# A nanobody against cytochrome-c oxidase, substitution by substitution

The target was cytochrome-c oxidase from Pseudomonadota, possibly a single domain of it.

Target sequence: MRSLIQGGAIAAMVLMLATPGGAAEPVTRIDVYVTPYFAAAEAPDGTPTVAVGETFNALLASNRREDILAARDLVDRQPDKVTPMTMMVLAIRLYDVGLRDDAVFWFYAAKGRYITLASVIDIDAAGLAEVNAAMGAFVQLAGPVINGYAFCDVDRQQAAHAVSIDWVEAHPYAVVFMDRLPARPGDREANLAAAIADLRANAAKESAYLADPKNLSDLKAQRQENEMDAKFCW

Starting nanobody, numbered sequentially along the chain: QVQLQESGGGLVQPGGSLRLSCAASGSISDLDSVGWYRQPPGKQREWVATIIGSGITAYADSVKGRFAISRDNAKNTVYLQMNDLKPEDTAVYYCNARLELSESWGQGTQVTVSS

Co-folded model of the target and the binder:
Amino acid sequence: MRSLIQGGAIAAMVLMLATPGGAAEPVTRIDVYVTPYFAAAEAPDGTPTVAVGETFNALLASNRREDILAARDLVDRQPDKVTPMTMMVLAIRLYDVGLRDDAVFWFYAAKGRYITLASVIDIDAAGLAEVNAAMGAFVQLAGPVINGYAFCDVDRQQAAHAVSIDWVEAHPYAVVFMDRLPARPGDREANLAAAIADLRANAAKESAYLADPKNLSDLKAQRQENEMDAKFCW
Amino acid sequence: QVQLQESGGGLVQPGGSLRLSCAASGSISDLDSVGWYRQPPGKQREWVATIIGSGITAYADSVKGRFAISRDNAKNTVYLQMNDLKPEDTAVYYCNARLELSESWGQGTQVTVSS
């Protein structure tokens, strides 16, 4: 569990590699392809595929903003039943249709829901290793872009992160309580509550780190060196 | 580009309440976010509160628990309810809206908290 989904305070400050000597262009799209899912998710080249629900798959694969907004509204109506991967894809698609503030919130909520799932359910014993790998891959693809934008305003980023944890707590993912899925040792409700507390503790460490003016100045200098404002604060 | 007009500012005593309104010239339900910033005397503009398209709200630490942002999509209006006001809340308050590549600002409304 020390893979791409581990959330450390330093990992939240993702650095984008800049093209040497060139003027940075705005990053307007993450542009991740969402494959349709039915019965069995297969990739011809052996690449892991993560199925989003059939209803969500049609909406989230569309280039129409109205369809992406419809997918978001479906999440709002049934929040306890939406997979972390569907939420992650929603965040990516929201960014790609120009709804970047919405994308930041859903990205952090998706990560938070997955971390709490992995803290309660034994991912390996449940046969979810491919879901874990796919979540890691999407975080690697989307994270630099979404955080690139989010840290354009550190106070707003911190608030969005904190509110995402509130959302994860308020909407327990129904899967964590499915008896048929093997759980980690301990009580499921206790483990979920502890995972939420850990999410808050890590967010607080990140906020405390950036409350130090030197650390904030270093972040701003590093963003300037990598031309992050030109890329993401448009 | 959406046009924004703030109203509801004024003079209030410490501990008092005030409600700001931000009327938009177009639909706010399609916006990425609508929010409030403020510029205290002699200081840079700072973020106060935001409501995003999904209805999720977020607040700066300095106002959390005292301020509440809300919207009325039918009236294309966003509100900032400000309770337990303090002298440090004195500022010009600006409404802000974001959508895709555009950002819109209102002209601002003065809030003064003075005994």

All structures and effects on binding described here were computed, not measured.

## Variant 1

The binder received threonine in place of Ile52, asparagine in place of Ser54, tryptophan in place of Tyr59 and phenylalanine in place of Leu99. The predicted effect was strongly negative. No reliable binding arrangement emerged, so the starting design remained the baseline. Of the four original residues, only Ile52 in CDR2 had made substantial contact, resting against the target's Asp101, Asp102 and Phe105. Its loss was a plausible cause, but was not tested separately.

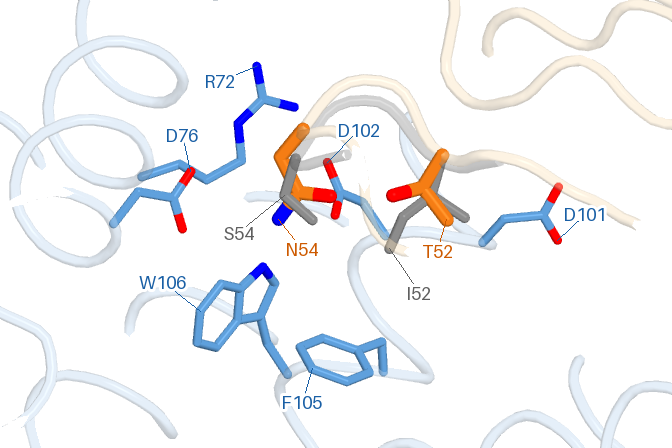
Asn54 and Thr52, overlaid on the baseline pose, near target Arg72, Asp76, Asp102 and Phe105, with old side chains gray, new ones orange and target residues blue. Here and below, any dashes link polar atoms that lie close in one sampled model; the text goes by what most predictions agree on, which may be fewer bonds.

## Variant 2

With valine in place of the binder's Ile52, predicted affinity decreased sharply. The complex could no longer be modelled with confidence. Valine keeps the branched, nonpolar character of isoleucine but is one carbon shorter, which suggested that this position needed enough reach to meet the target's Phe105 and its neighbours.

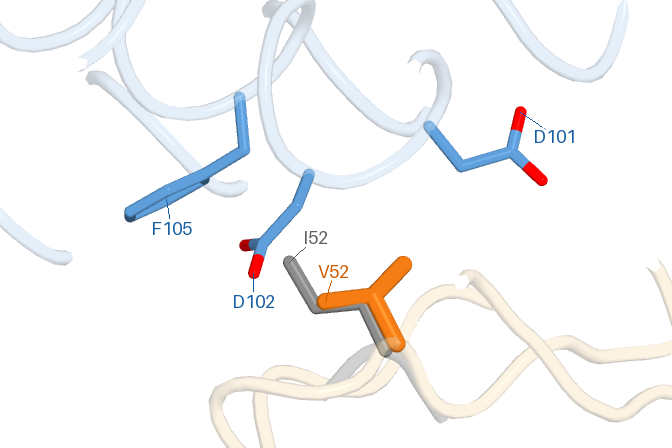
Valine in place of Ile52, with target Asp101, Asp102 and Phe105.

## Variant 3

Leucine in place of the binder's Ile52 was predicted to be harmless, though it offered no advantage and was not adopted. It still lay against target Asp101 and Phe105, while packing with Asp102 lapsed, as did that between binder Asp32 and target Arg100. Preserving the size of the hydrophobic side chain apparently mattered more than preserving its branching.

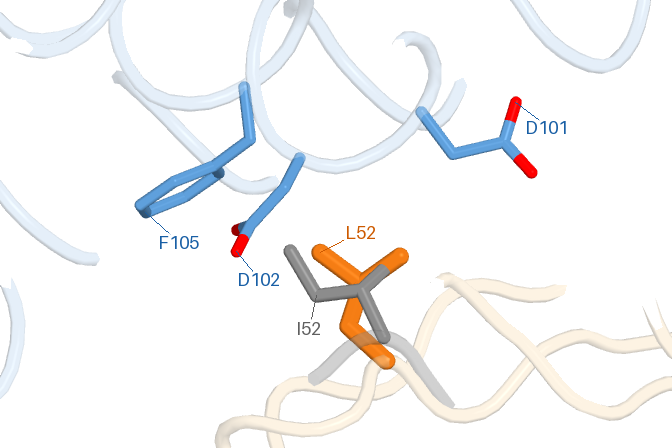
Leucine in place of Ile52, with target Asp101, Asp102 and Phe105.

## Variant 4

In the binder's CDR3, tyrosine in place of Arg98 was paired with glutamine in place of Glu100. The pair was predicted to be highly damaging, and the binder's placement became uncertain. Arg98 had formed a salt bridge with target Asp101 and a hydrogen bond with Tyr149. Glu100 had formed a salt bridge with target Arg65 and a backbone hydrogen bond with Gly98. Removing both charges may have cost too much electrostatic complementarity.

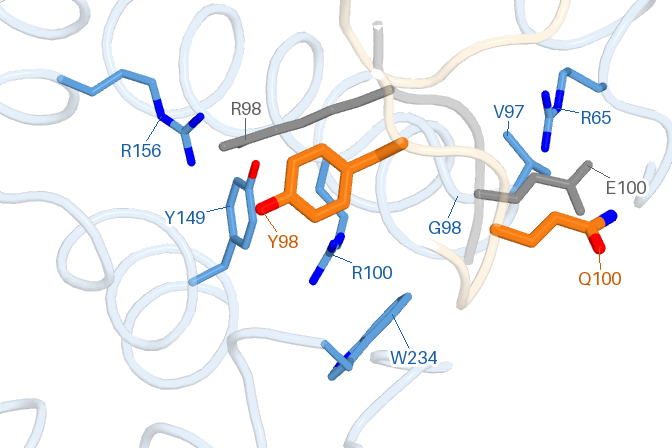
Tyr98 and Gln100 in the binder, with target Arg65, Gly98, Tyr149 and Arg156.

## Variant 5

This variant carried phenylalanine in place of the binder's Leu31, tyrosine in place of Ile52, serine in place of Ala58 and arginine in place of Ser102. The modelled interaction got much weaker, leaving no dependable pose. Positions 31 and 102 had made no lasting contact, whereas Ile52 had met target Phe105 and Ala58 had met Ala159. Added bulk or polarity at those nonpolar contacts may have been responsible.

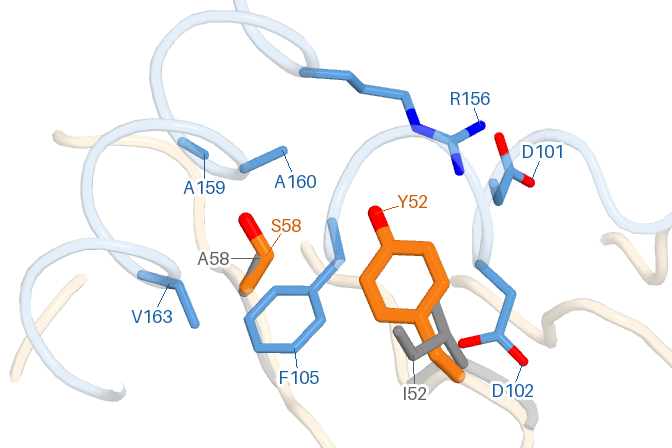
Tyr52 and Ser58, overlaid on the baseline pose, near target Asp101, Phe105 and Ala159.

## Variant 6

Aspartate in place of the binder's Gly53 was predicted to be very harmful. No convincing complex was obtained. The glycine, in CDR2, had only grazed target Arg72 and Asp102. A carboxylate there could have been repelled by Asp102, or the loop may have needed glycine's small size and backbone freedom.

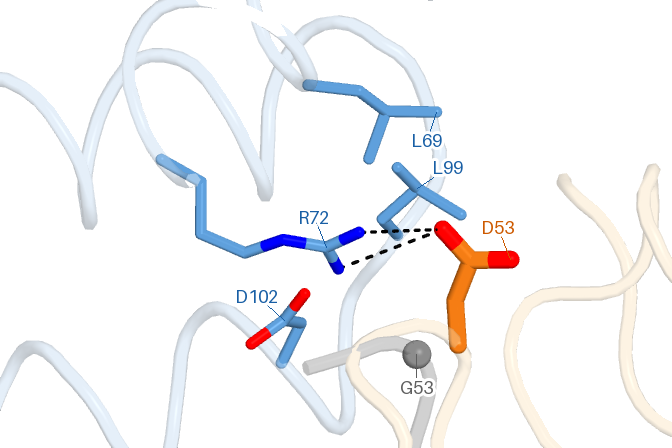
Aspartate in place of Gly53, with target Leu69, Arg72, Leu99 and Asp102.

## Variant 7

Histidine was introduced in place of both Ile52 and Arg98 of the binder. Predicted affinity decreased steeply, and no trustworthy pose remained. Histidine is more polar than the isoleucine that had faced target Phe105, and shorter and less often charged than the arginine that had paired with Asp101. Either mismatch could have contributed.

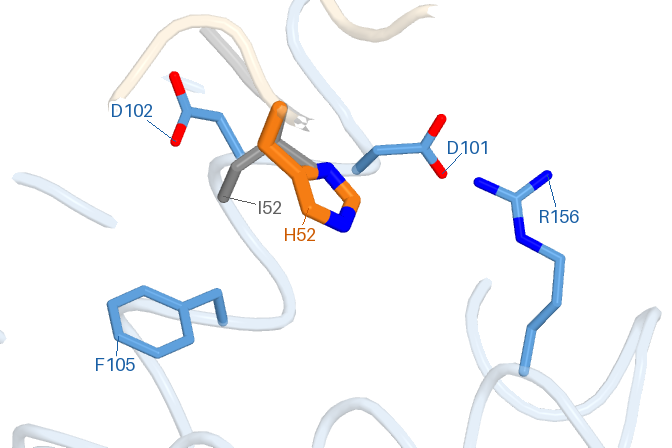
His52, overlaid on the baseline pose, near target Asp101, Asp102, Phe105 and Arg156.

## Variant 8

Leucine in place of the binder's Ile52 returned, now with glycine in place of Arg98. The predicted effect was severely negative, and the binder found no well-defined position. Because Leu52 alone had been tolerated, suspicion fell on Gly98, which had no side chain to reach target Asp101 or Tyr149 and may also have loosened CDR3.

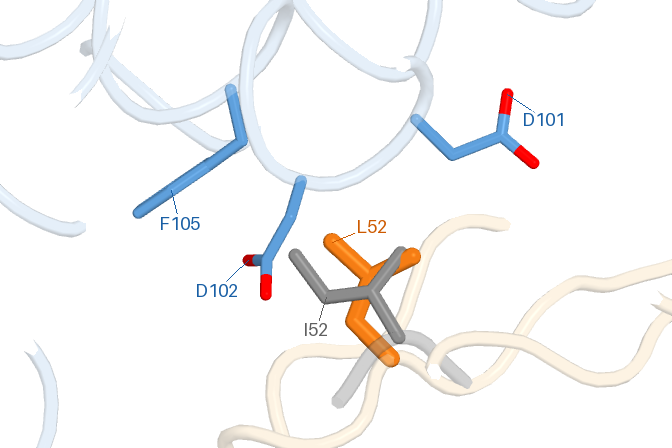
Leu52, overlaid on the baseline pose, near target Asp101, Asp102 and Phe105.

## Variant 9

Phenylalanine in place of the binder's Thr50 was predicted to be helpful, and this variant became the baseline. The threonine, in CDR2, had scarcely reached target Arg156, but the ring packed against it. Binder Ala58 also gained contact with target Val163. Aromatic rings make good partners for the flat, charged end of arginine, and this one probably filled underused space.

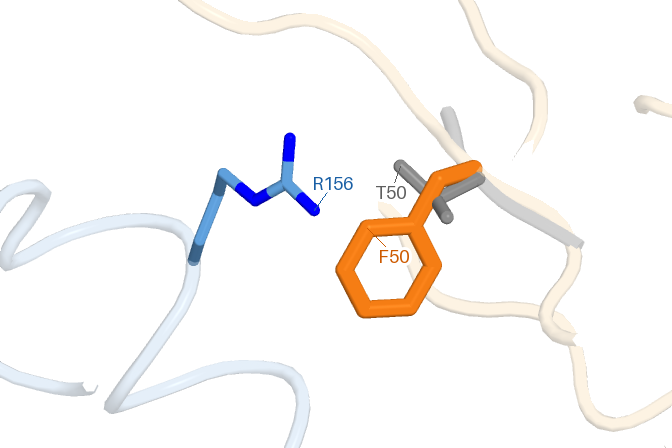
Phenylalanine in place of Thr50, with target Arg156.

## Variant 10

The binder next took glutamine in place of Ser33 and aspartate in place of Leu101. The modelled interaction got stronger, and both substitutions were carried forward. Gln33, in CDR1, kept the serine's hydrogen bond to target Asp101, while the new CDR3 aspartate only brushed Trp234, on which the leucine had rested.

Elsewhere, the backbone of binder Asp30 gained a hydrogen bond to target Arg65, and binder Ser54 gained one to Asp76. Binder Glu100, however, lost its salt bridge and backbone hydrogen bond. These mixed changes did not clearly explain the gain.

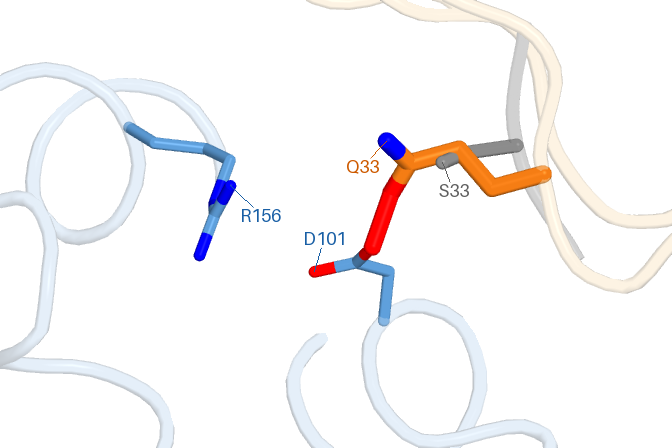
Glutamine in place of Ser33, with target Asp101 and Arg156.

## Variant 11

The substitutions were tyrosine in place of the binder's Leu31, glutamate in place of Asp32, histidine in place of Ser54 and histidine in place of Glu100. Together they were predicted to be very damaging, and yielded no credible pose. Asp32 had lain against target Leu99 and Ser54 had hydrogen-bonded to Asp76, while the other two had touched the target only lightly. Larger side chains may have crowded these sites, but no single cause could be identified.

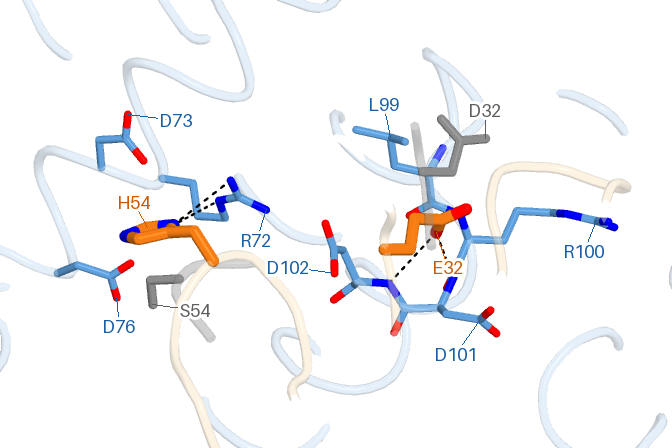
Glu32 and His54 in the binder, with target Arg72, Asp76, Leu99 and Asp101.

## Variant 12

This variant combined serine in place of the binder's Asp32, serine in place of Gln33, tyrosine in place of Phe50 and lysine in place of Arg98. Predicted affinity increased, making it the new baseline.

Ser32 stayed against target Leu99 and hydrogen-bonded to the backbone of Arg100 and Asp101, without bringing a negative charge to that acidic stretch. The restored Ser33 kept the hydrogen bond to target Asp101, and Tyr50 packed on both that aspartate and Arg156. Binder Glu100 recovered its salt bridge with target Arg65.

Lys98 gave up the salt bridge to target Asp101, so that pairing was evidently dispensable here. It remained near the like-charged Arg156 but was no longer close to Arg100. The credit belonged to the four substitutions jointly.

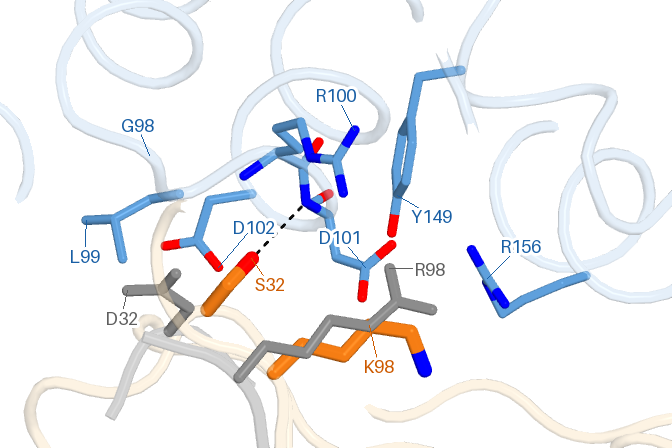
Ser32 and Lys98 in the binder, with target Leu99, Arg100, Asp101 and Arg156.

## Variant 13

Tyrosine in place of the binder's Ser32 left predicted affinity essentially unchanged, and the serine was retained. The tyrosine made no persistent contact, forfeiting the packing on target Leu99 and the hydrogen bonds to the target backbone. Its CDR1 neighbours may have compensated, as Asp30 formed a salt bridge with target Arg72 and Leu31 settled against Arg65.

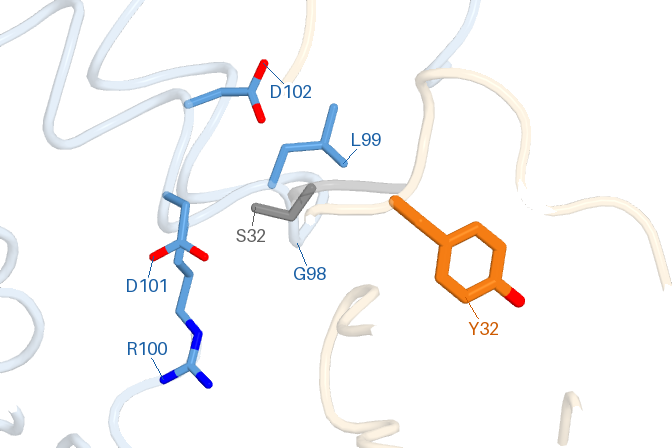
Tyrosine in place of Ser32, with target Leu99, Arg100, Asp101 and Asp102.

## Variant 14

The binder received phenylalanine in place of Tyr50, glutamate in place of Ile56, tryptophan in place of Leu99 and leucine in place of Glu100. The modelled interaction got far weaker. Phe50 no longer reached target Asp101, Glu56 kept Phe105 but lost Val163, and Trp99 made only a glancing contact. Leu100 lacked both the salt bridge to target Arg65 and the backbone bond to Gly98.

Binder Ser54 also lost its bond to target Asp76. New hydrogen bonds from binder Ser33 and Gly53 apparently could not offset so many losses.

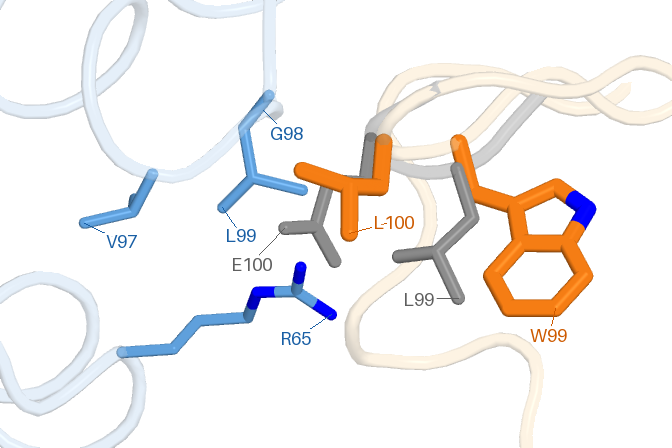
Trp99 and Leu100 in the binder, with target Arg65, Val97, Gly98 and Leu99.

## Variant 15

Phenylalanine in place of the binder's Leu31 was combined with threonine in place of Tyr50, tyrosine in place of Ile52 and arginine in place of Lys98. The set was predicted to be strongly harmful. Arg98 restored the links to target Asp101 and Tyr149, and Phe31 remained peripheral. However, Thr50 hardly met target Arg156, Tyr52 lost Asp102 and Phe105, and Ser54 lost its bond to Asp76. Poorer CDR2 packing probably outweighed the recovered salt bridge.

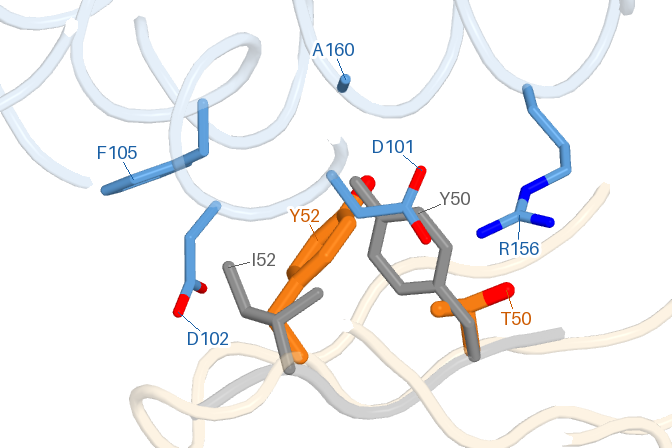
Thr50 and Tyr52 in the binder, with target Asp101, Asp102, Phe105 and Arg156.

## Variant 16

For glutamine in place of the binder's Ile52, the predicted effect was negative. Gln52 added a hydrogen bond to the backbone of target Asp101 but lost contact with Phe105. Nearby, binder Tyr50 stopped packing on that aspartate, and Gly53 and Ser54 lost their hydrogen bonds to target Asp102 and Asp76, respectively. A polar bond seemed a poor exchange for the hydrophobic fit.

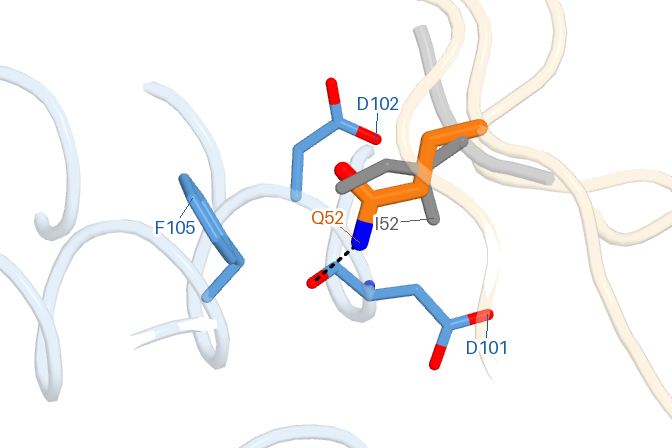
Glutamine in place of Ile52, with target Asp101, Asp102 and Phe105.

## Variant 17

With methionine in place of the binder's Ile56, predicted affinity decreased. Met56 still lay against target Phe105 and Val163, but binder Ala58 lost contact with Val163, and Ser54 traded its bond to target Asp76 for bonds to Asp102 and Trp106. The contacts offered no clear explanation, although the longer, more flexible side chain may have seated CDR2 less well.

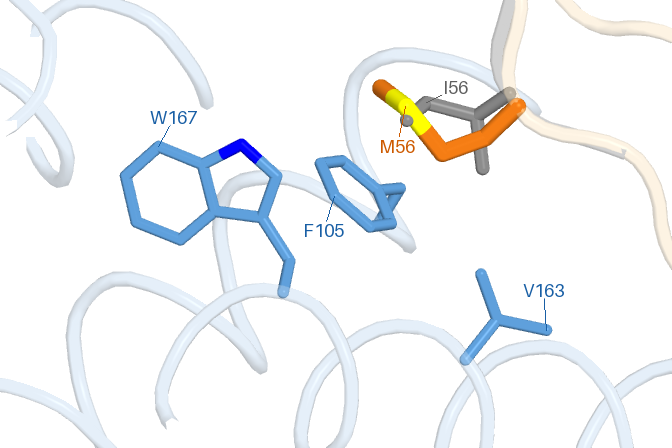
Methionine in place of Ile56, with target Phe105, Val163 and Trp167.

## The resulting design

Variant 12 was the best overall, with a confidently modelled interface and a predicted interaction much stronger than at the start. It carried serine in place of Asp32, tyrosine in place of Thr50, lysine in place of Arg98 and aspartate in place of Leu101.

Final sequence: QVQLQESGGGLVQPGGSLRLSCAASGSISDLSSVGWYRQPPGKQREWVAYIIGSGITAYADSVKGRFAISRDNAKNTVYLQMNDLKPEDTAVYYCNAKLEDSESWGQGTQVTVSS

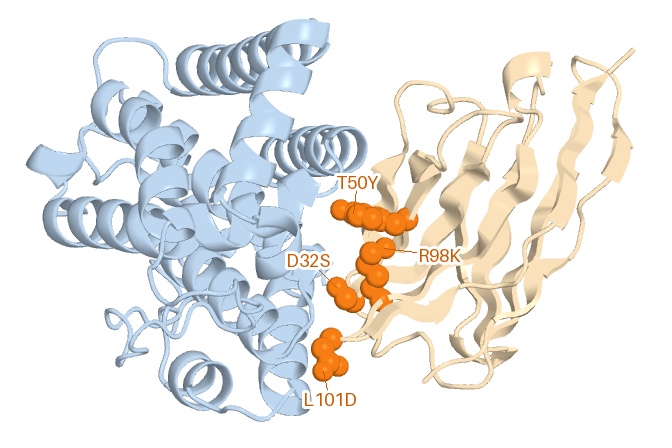
The final complex, with the target pale blue, the binder pale orange and side chains that differ from the start as orange spheres.

## What the target wants from a binder

The predictions favored close nonpolar packing by CDR2: an aromatic ring at binder position 50 against target Arg156, isoleucine or leucine at 52 against Phe105, and isoleucine at 56 against Phe105 and Val163. Binder Ala58 and framework Trp47 extended this surface over target Ala159, while framework Tyr37 hydrogen-bonded to Arg156. These last three were never varied alone.

Around this core, the best model placed binder Ser32 and Ser33 against the target's Leu99–Asp101 stretch, Gly53 at Asp102, Ser54 at Asp76 and Glu100 at Arg65, with the binder's own Asp101 on Trp234. Position 32 also tolerated tyrosine. Position 98 fared best with lysine or arginine, although it was only ever changed alongside other residues.

The predictions argued against a shorter or polar side chain at binder position 52, aspartate at 53 and methionine at 56. Combinations that put an aromatic ring at 52 or removed the charge at 98 or 100 also did poorly. Extra hydrogen bonds or salt bridges did not rescue variants that had given up the CDR2 packing.